The target is a class I SAM-dependent methyltransferase, or possibly one domain of it, from a family of enzymes that transfer methyl groups from S-adenosylmethionine. The site is a strand near the end of its chain, together with the neighbouring helices and loops. Every structure and every change in binding described here is a computational prediction, not an experimental observation.

Target sequence: MTLLTETSLEPFIALLKAQGRHAVLDVCCGPGDDGLRFVQAGIHYTGVDPFDGNVRYAMARRLSVSVAEPSRLPFAANTFPAVWAVQSLEGLTADQAEDVMRELERVAEPGAPIAVVLP

The starting design is a 93-residue minibinder: SKYLFEIIYEKPAGNPTANVKPPEPYKSDEDLEELLREIWAEIDVDFLKFMRRLFRRFLNAYPLSEKSRKLLEIGVKVLNEVIKEKEKELAAQ

Predicted complex (target, then binder):
Amino acid sequence: MTLLTETSLEPFIALLKAQGRHAVLDVCCGPGDDGLRFVQAGIHYTGVDPFDGNVRYAMARRLSVSVAEPSRLPFAANTFPAVWAVQSLEGLTADQAEDVMRELERVAEPGAPIAVVLP
Amino acid sequence: SKYLFEIIYEKPAGNPTANVKPPEPYKSDEDLEELLREIWAEIDVDFLKFMRRLFRRFLNAYPLSEKSRKLLEIGVKVLNEVIKEKEKELAAQ
């Protein structure tokens, strides 16, 4: 098992703990590298990725993940106390990115931290 | 090599916060501006306009640290320059 540490992953985990946030949604989670770290930190993890191969890989690592498009998340509004979406805007058109941002903000609880990355 | 702008912000509720982390390595504001011009020159003008709207939203709606505010202001400055150049190129076609 190889754990990859993103520059801001550890600071984000520290923020969640400082705010008493015990769950996270990982949007476009890939094969689950960040998920392993969230679980290790004791944070309840839910992940989604549009590609079945990634989801199967993450499921094999015993992560709670499912196939979903980031522009139409299969969750109700105000569900997650934190959103980790650092790979969610990669390769998108402007219109697709607007749709993804809308969905991230919809599924986040009021005041929830949302992490995104831009080129 | 790929350099990325990382933003952690709160869904609006009361007094939200946002924090911005610049691409690394970054030694000075001038070095950052040059790096961003190079990176963003290769990005579609409509996506750059989306980024500018997002940066302006954070600048207008969030209590930001001086560091985060400065980084977003640099971002908007460079986005304005690159968008203007791309629109000029499109008008010449």

At the start, the binder's first strand pairs with the target's strand, with binder F5, I7 and Y9 making backbone hydrogen bonds to target L118, V116 and I114, respectively. The binder's second helix lies against the target helix bearing A94, A97, E98, M101 and E105. Each variant is made from the baseline, meaning the best design so far, and compared with it. Edits always refer to binder residues.

P23S replaces a loop proline that has no steady contact with the target. The modelled interface improves. The serine only grazes target L4, while elsewhere binder I7 gains packing against target L118 and binder K11 loses its packing on target E109. So faint a touch hardly explains the gain. Removing proline's ring frees the backbone, which may let the binder settle differently. P23S is carried into the baseline.

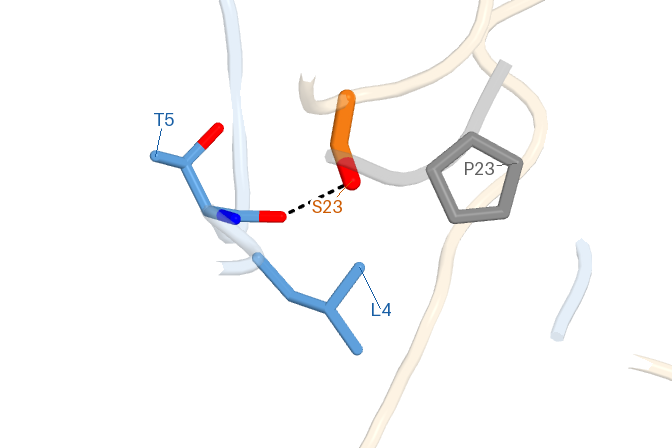
P23S near target L4 and T5, with the old binder laid onto the new pose; in the close-ups the old side chain is gray, the new one orange and the target's residues blue. Here and below, any dashes link polar atoms that lie close in one sampled model; the discussion ignores those that don't recur across predictions.

F5G removes the side chain from a first-strand residue whose backbone hydrogen-bonds to target L118. With this edit the modelled interface deteriorates. Glycine keeps the bond, but its neighbours rearrange: binder Y3 packs against target V117 and P119, and binder L4 gives up V117 while gaining a backbone bond to L118. Glycine is very flexible and a poor strand former, so the likely cost is a less ordered strand end, for which the new contacts do not compensate. The edit is dropped.

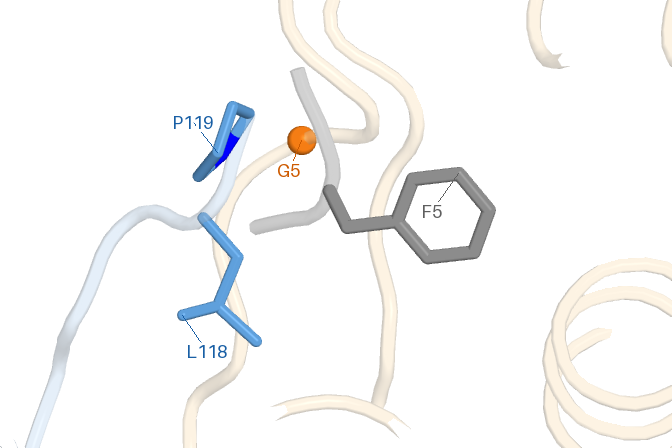
F5G beside target L118 and P119.

E6L puts a hydrophobic side chain in place of a first-strand glutamate that, in the baseline, only brushes target T7, S8, V116 and V117. The modelled interface is essentially unchanged. Leucine does pack against S8 and V117, but an added contact need not bring added predicted affinity. Perhaps the spot is too exposed to reward a greasy side chain. The baseline keeps E6.

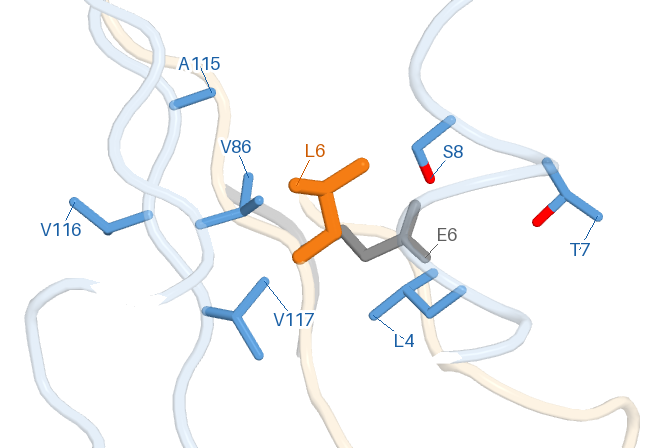
E6L among target L4, T7, S8, V86, A115, V116 and V117.

Y9L+P25K combines a strand edit with a loop edit. Binder Y9 packs against target M101, E105 and I114, hydrogen-bonds to E105 and pairs its backbone with I114, whereas binder P25 has no lasting contact. The modelled interface deteriorates sharply, and the pair is discarded. Leucine keeps the backbone bond and the packing on I114 but loses M101 and E105. K25 makes no steady contact, and binder I8 picks up target P113. Tyrosine offers a broad ring and a polar tip that can reach from the target's strand to its helix, and leucine has neither. That is the likeliest explanation, although P25K may share the blame.

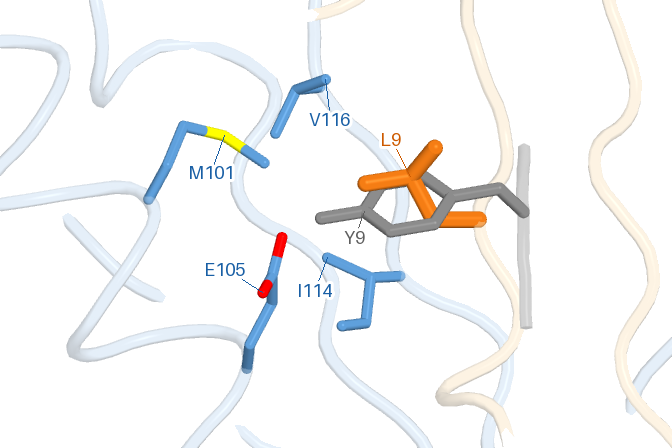
Y9L with target M101, E105, I114 and V116.

Y9V+R57K changes the same tyrosine, with its contacts to target M101, E105 and I114, along with a second-helix arginine that forms a salt bridge to E105. Here the modelled interface deteriorates, and neither edit is kept. Lysine preserves the salt bridge, but valine retains only the backbone bond to I114. Valine is an excellent strand former, so the result suggests that position 9 needs to do more than hold a strand's shape. The lost side-chain contacts point to Y9V, though this variant alone cannot separate the edits.

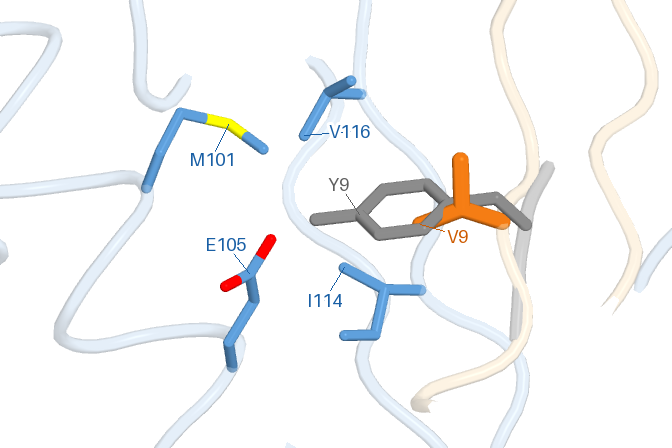
Y9V with target M101, E105, I114 and V116.

E24S removes a negative charge from a loop position with no steady target contact. The modelled interface holds level. Serine finds no partner either, and the packing of binder I7 on target L118 disappears without evident cost, which suggests that this contact matters little. The baseline stays as it is.

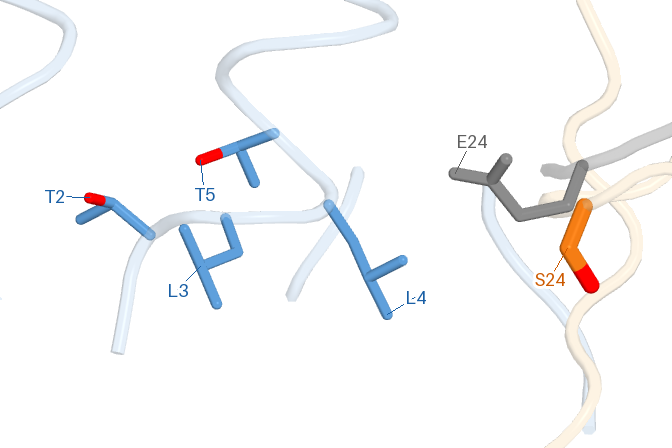
E24S near target T2, L3, L4 and T5.

S1E adds a negative charge at the binder's N-terminus, where the serine has no stable contact with the target. There is no appreciable change in the modelled interface. The glutamate also stays free, although binder L4 gains packing on target L3. Chain ends are often mobile and solvated, which would explain the indifference. S1E is not retained.

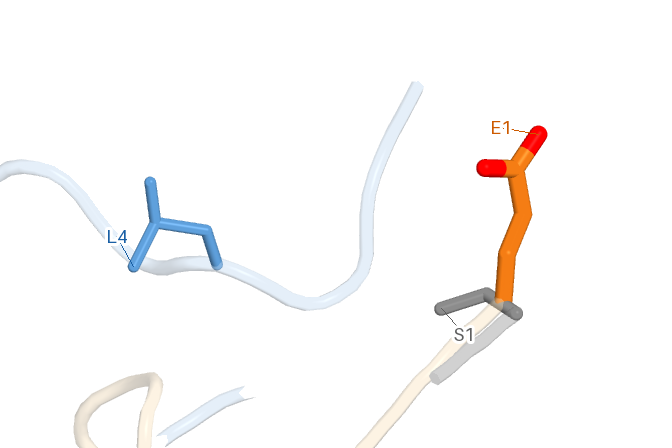
S1E near target L4.

E6I+Y9H alters two residues of the first strand. Binder E6 lightly touches target T7, S8, V116 and V117, while binder Y9 engages target M101, E105 and I114. The modelled interface deteriorates. The pose shifts: I6 packs on target L118, and H9 packs on V117 and makes its backbone bond to L118 instead of I114. Binder F5 loses its backbone bond to L118, binder I7 and I8 lose their packing on L118 and F12, respectively, and binder F47 gains target A94.

The strand appears to have slipped out of register. Backbone groups look alike all along a strand, so side chains largely choose the alignment. Histidine may be too short to anchor it as tyrosine does, but isoleucine could also favor the slip. Both edits are dropped.

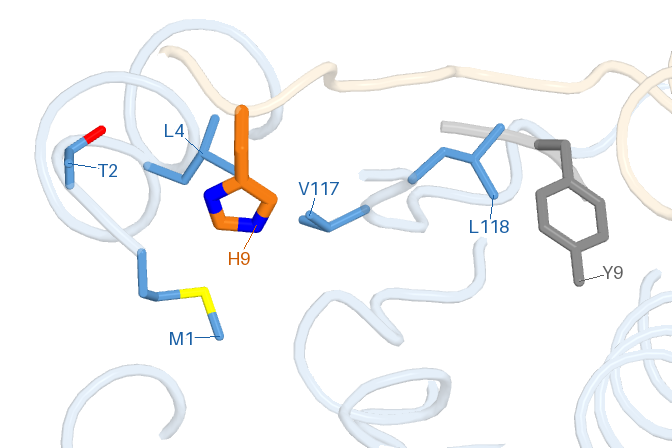
Y9H near target M1, T2, L4, V117 and L118, with the old binder laid onto the new pose.

L35K places a charge in the binder's first helix, at a leucine with no steady target contact. The modelled interface stays much as it was. Lysine likewise makes no lasting contact, and a hydrogen bond that appears between binder E6 and target T7 brings no evident benefit. Position 35 seems to lie outside the working interface, and the leucine remains.

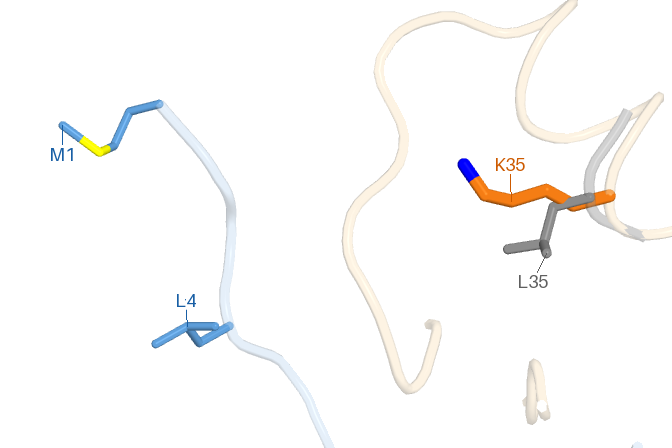
L35K with target M1 and L4.

A13L enlarges a loop residue just past the first strand, where alanine packs against target P110. This leaves the modelled interface about the same. Leucine touches both P110 and G111, and binder K11 regains its packing on target E109. There is evidently room for a larger side chain, but at the rim of the site it probably buries too little surface to matter. The edit is not carried forward.

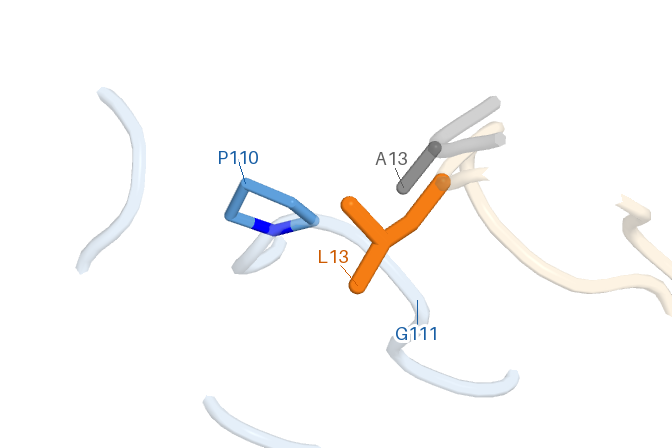
A13L against target P110 and G111.

L4P changes the binder residue just before the first strand, a leucine that packs on target V117. The modelled interface deteriorates. Proline packs on target P119 instead, binder Y3 moves against target E90, V117 and P119, and binder M51 in the second helix loses target L118. Proline restricts the backbone and lacks leucine's reach, so it plausibly redirects the chain and disturbs the hydrophobic packing around the end of the target's strand. The baseline keeps its leucine.

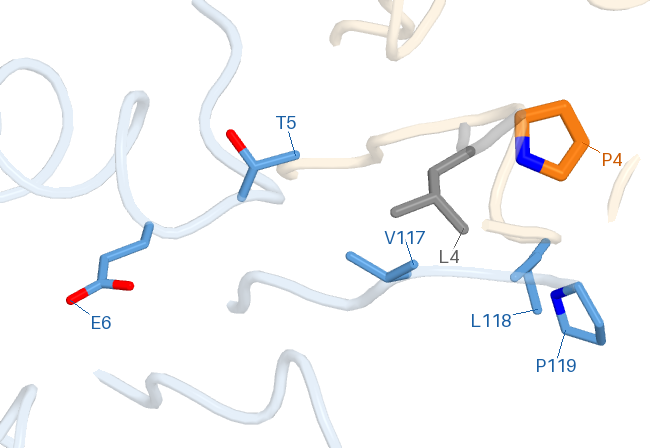
L4P with target T5, E6, V117, L118 and P119.

E24K reverses the charge of the loop glutamate, which has no persistent target contact. The modelled interface neither improves nor deteriorates appreciably. Lysine makes no steady contact, and binder I7 again lets go of target L118. With glutamate, serine and lysine all faring alike, charge at position 24 appears unimportant. E24 stays.

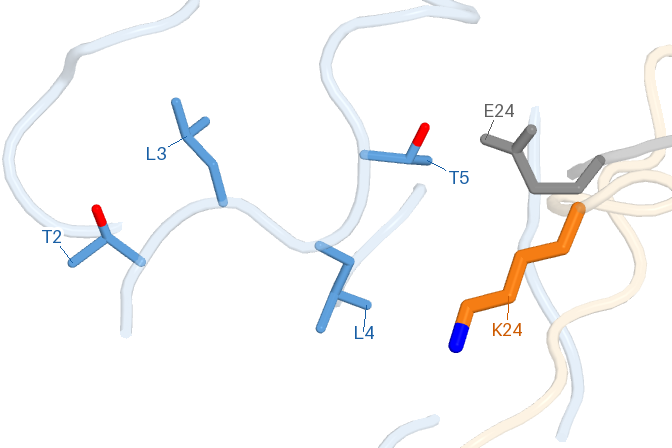
E24K near target T2, L3, L4 and T5.

F50Q substitutes a polar side chain for a second-helix phenylalanine that packs against target A94, A97, E98 and M101. The modelled interface deteriorates severely. The variant cannot be placed on the target with confidence, so no new contacts can be assigned. The small target alanines leave a shallow hydrophobic surface beside M101 that suits a flat ring. Glutamine would probably cover it poorly and pay a price for burying its amide. Since this is a single edit, it is strong evidence that the predicted complex depends on F50, which is retained.

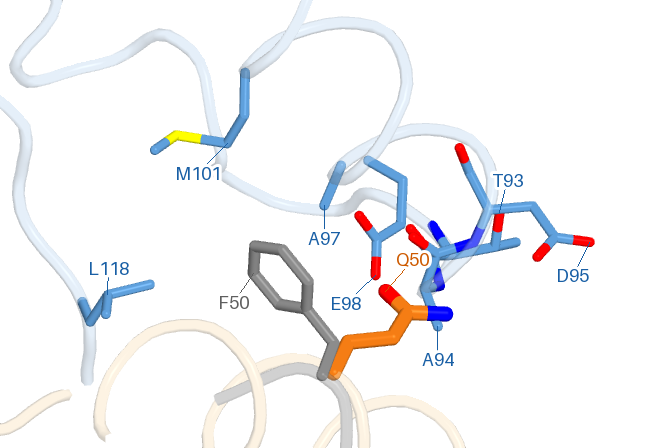
F50Q with target T93, A94, D95, A97, E98, M101 and L118, the variant laid onto the earlier design's pose.

F5Y+P22M adds a hydroxyl to the first-strand residue whose backbone bonds to target L118, and replaces a second-strand proline that has no steady target contact. The modelled interface improves. Y5 keeps the same backbone bond, M22 makes no lasting contact, and binder I7 loses its packing on L118, so the contacts do not account for the gain. Tyrosine preserves the strand-friendly aromatic character that glycine lacked, and methionine may suit a strand better than proline, but neither can be credited separately. Both edits join P23S in the baseline.

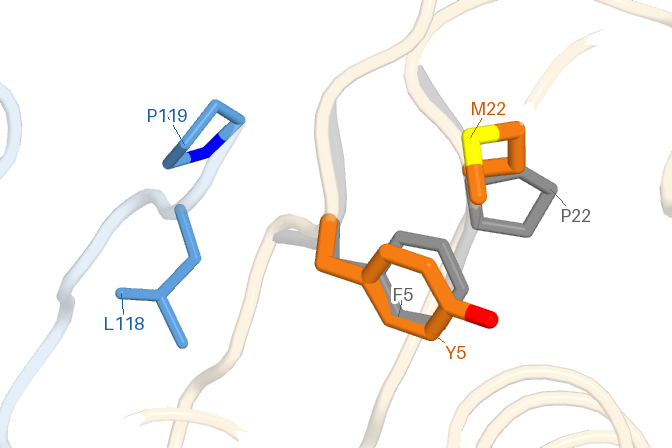
F5Y+P22M, with target L118 and P119.

L35K now comes up on this updated baseline, where the first-helix leucine still has no steady target contact. Once more the modelled interface shows no real change. The lysine also stays clear of the target. The same result in two backgrounds supports the view that predicted binding is insensitive to this swap, and it is left out.

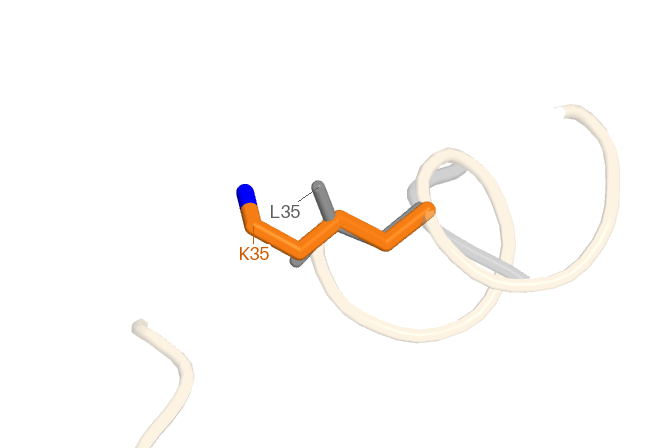
L35K, with no target residue close enough to be drawn.

R37K exchanges one positive side chain for another in the first helix, where the arginine makes no stable contact with the target. The modelled interface is about as good as before. Lysine makes none either, as might be expected of a conservative swap away from the site. The baseline keeps R37.

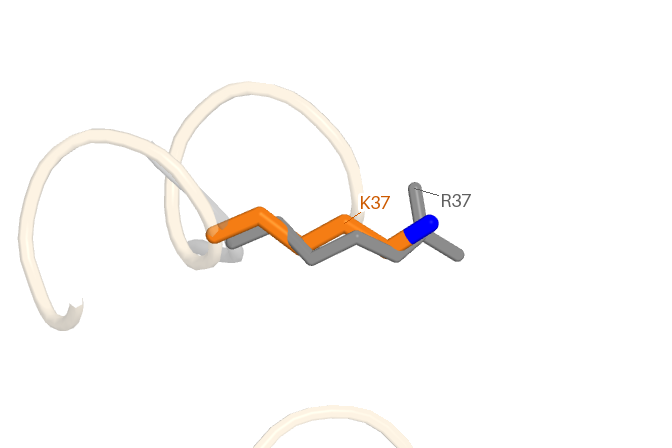
R37K, with no target residue near enough to be drawn.

P63R replaces a proline in the loop after the second helix, another residue without steady target contact. The modelled interface improves. Arginine has no lasting contact either, so the contacts offer no explanation. The effect may be indirect, through the loop's shape or the added positive charge, since the nearby helix faces the target's acidic E98 and E105. P63R enters the baseline.

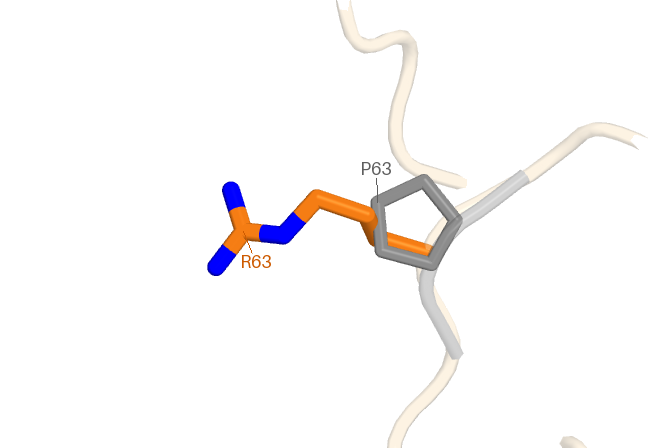
P63R, with no target residue close enough to appear.

R57K, this time alone, changes the second-helix arginine that forms a salt bridge with target E105. The modelled interface is effectively unaltered. Lysine keeps the bridge, so either positive side chain seems to serve. This also strengthens the inference that Y9V caused the loss in Y9V+R57K, although the baseline has changed since then. The arginine stays.

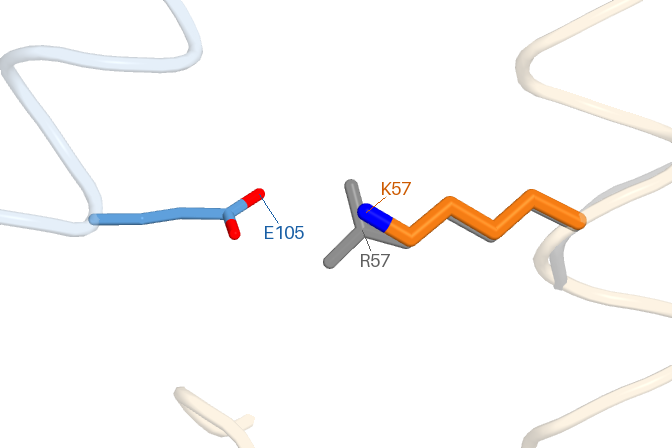
R57K beside target E105.

The best design overall carries F5Y+P22M+P23S+P63R. Its modelled interface is confidently predicted and greatly improved over the start.

Final sequence: SKYLYEIIYEKPAGNPTANVKMSEPYKSDEDLEELLREIWAEIDVDFLKFMRRLFRRFLNAYRLSEKSRKLLEIGVKVLNEVIKEKEKELAAQ

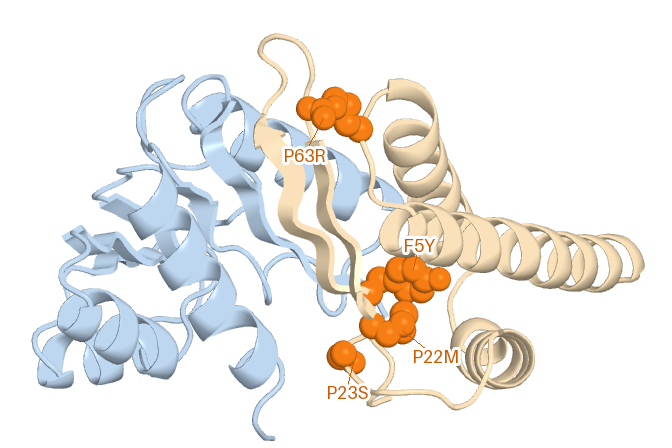
The whole final complex, with the target pale blue, the binder pale orange and the side chains that differ from the start as orange spheres.

For this target, the predictions favor a binder strand paired in register with target I114, V116 and L118, backed by a helix that covers the adjoining hydrophobic surface. The clearest side-chain preference is at binder position 50, where phenylalanine lies over target A94, A97, E98 and M101. At position 9, tyrosine spans target M101 and I114 and hydrogen-bonds to E105, and every variant replacing it fares worse, though each carries a second edit. Leucine at position 4 and an aromatic residue at 5 suit the beginning of the strand, while either arginine or lysine at 57 can meet target E105.

Other modelled contacts persist without having been tested by edits. Binder W40, I43, F47, M51 and F55 cluster around target L118 and P119, binder L54 rests on M101, and binder I8 packs on F12 and A115. Binder R53 pairs with target E98, and binder K11 hydrogen-bonds to target N78 and the backbone of E105, R106 and A108.

The predictions argue against glutamine at 50, smaller side chains at 9, glycine at 5 and proline at 4, and they show no reward for leucine at 6 or 13. Each improving variant replaces a proline that has no steady target contact, which hints that the binder's own conformation matters, but the variant containing P25K cautions against making that a rule. What they favor is keeping the aromatic anchors and the strand register intact while exploring the scaffold around them.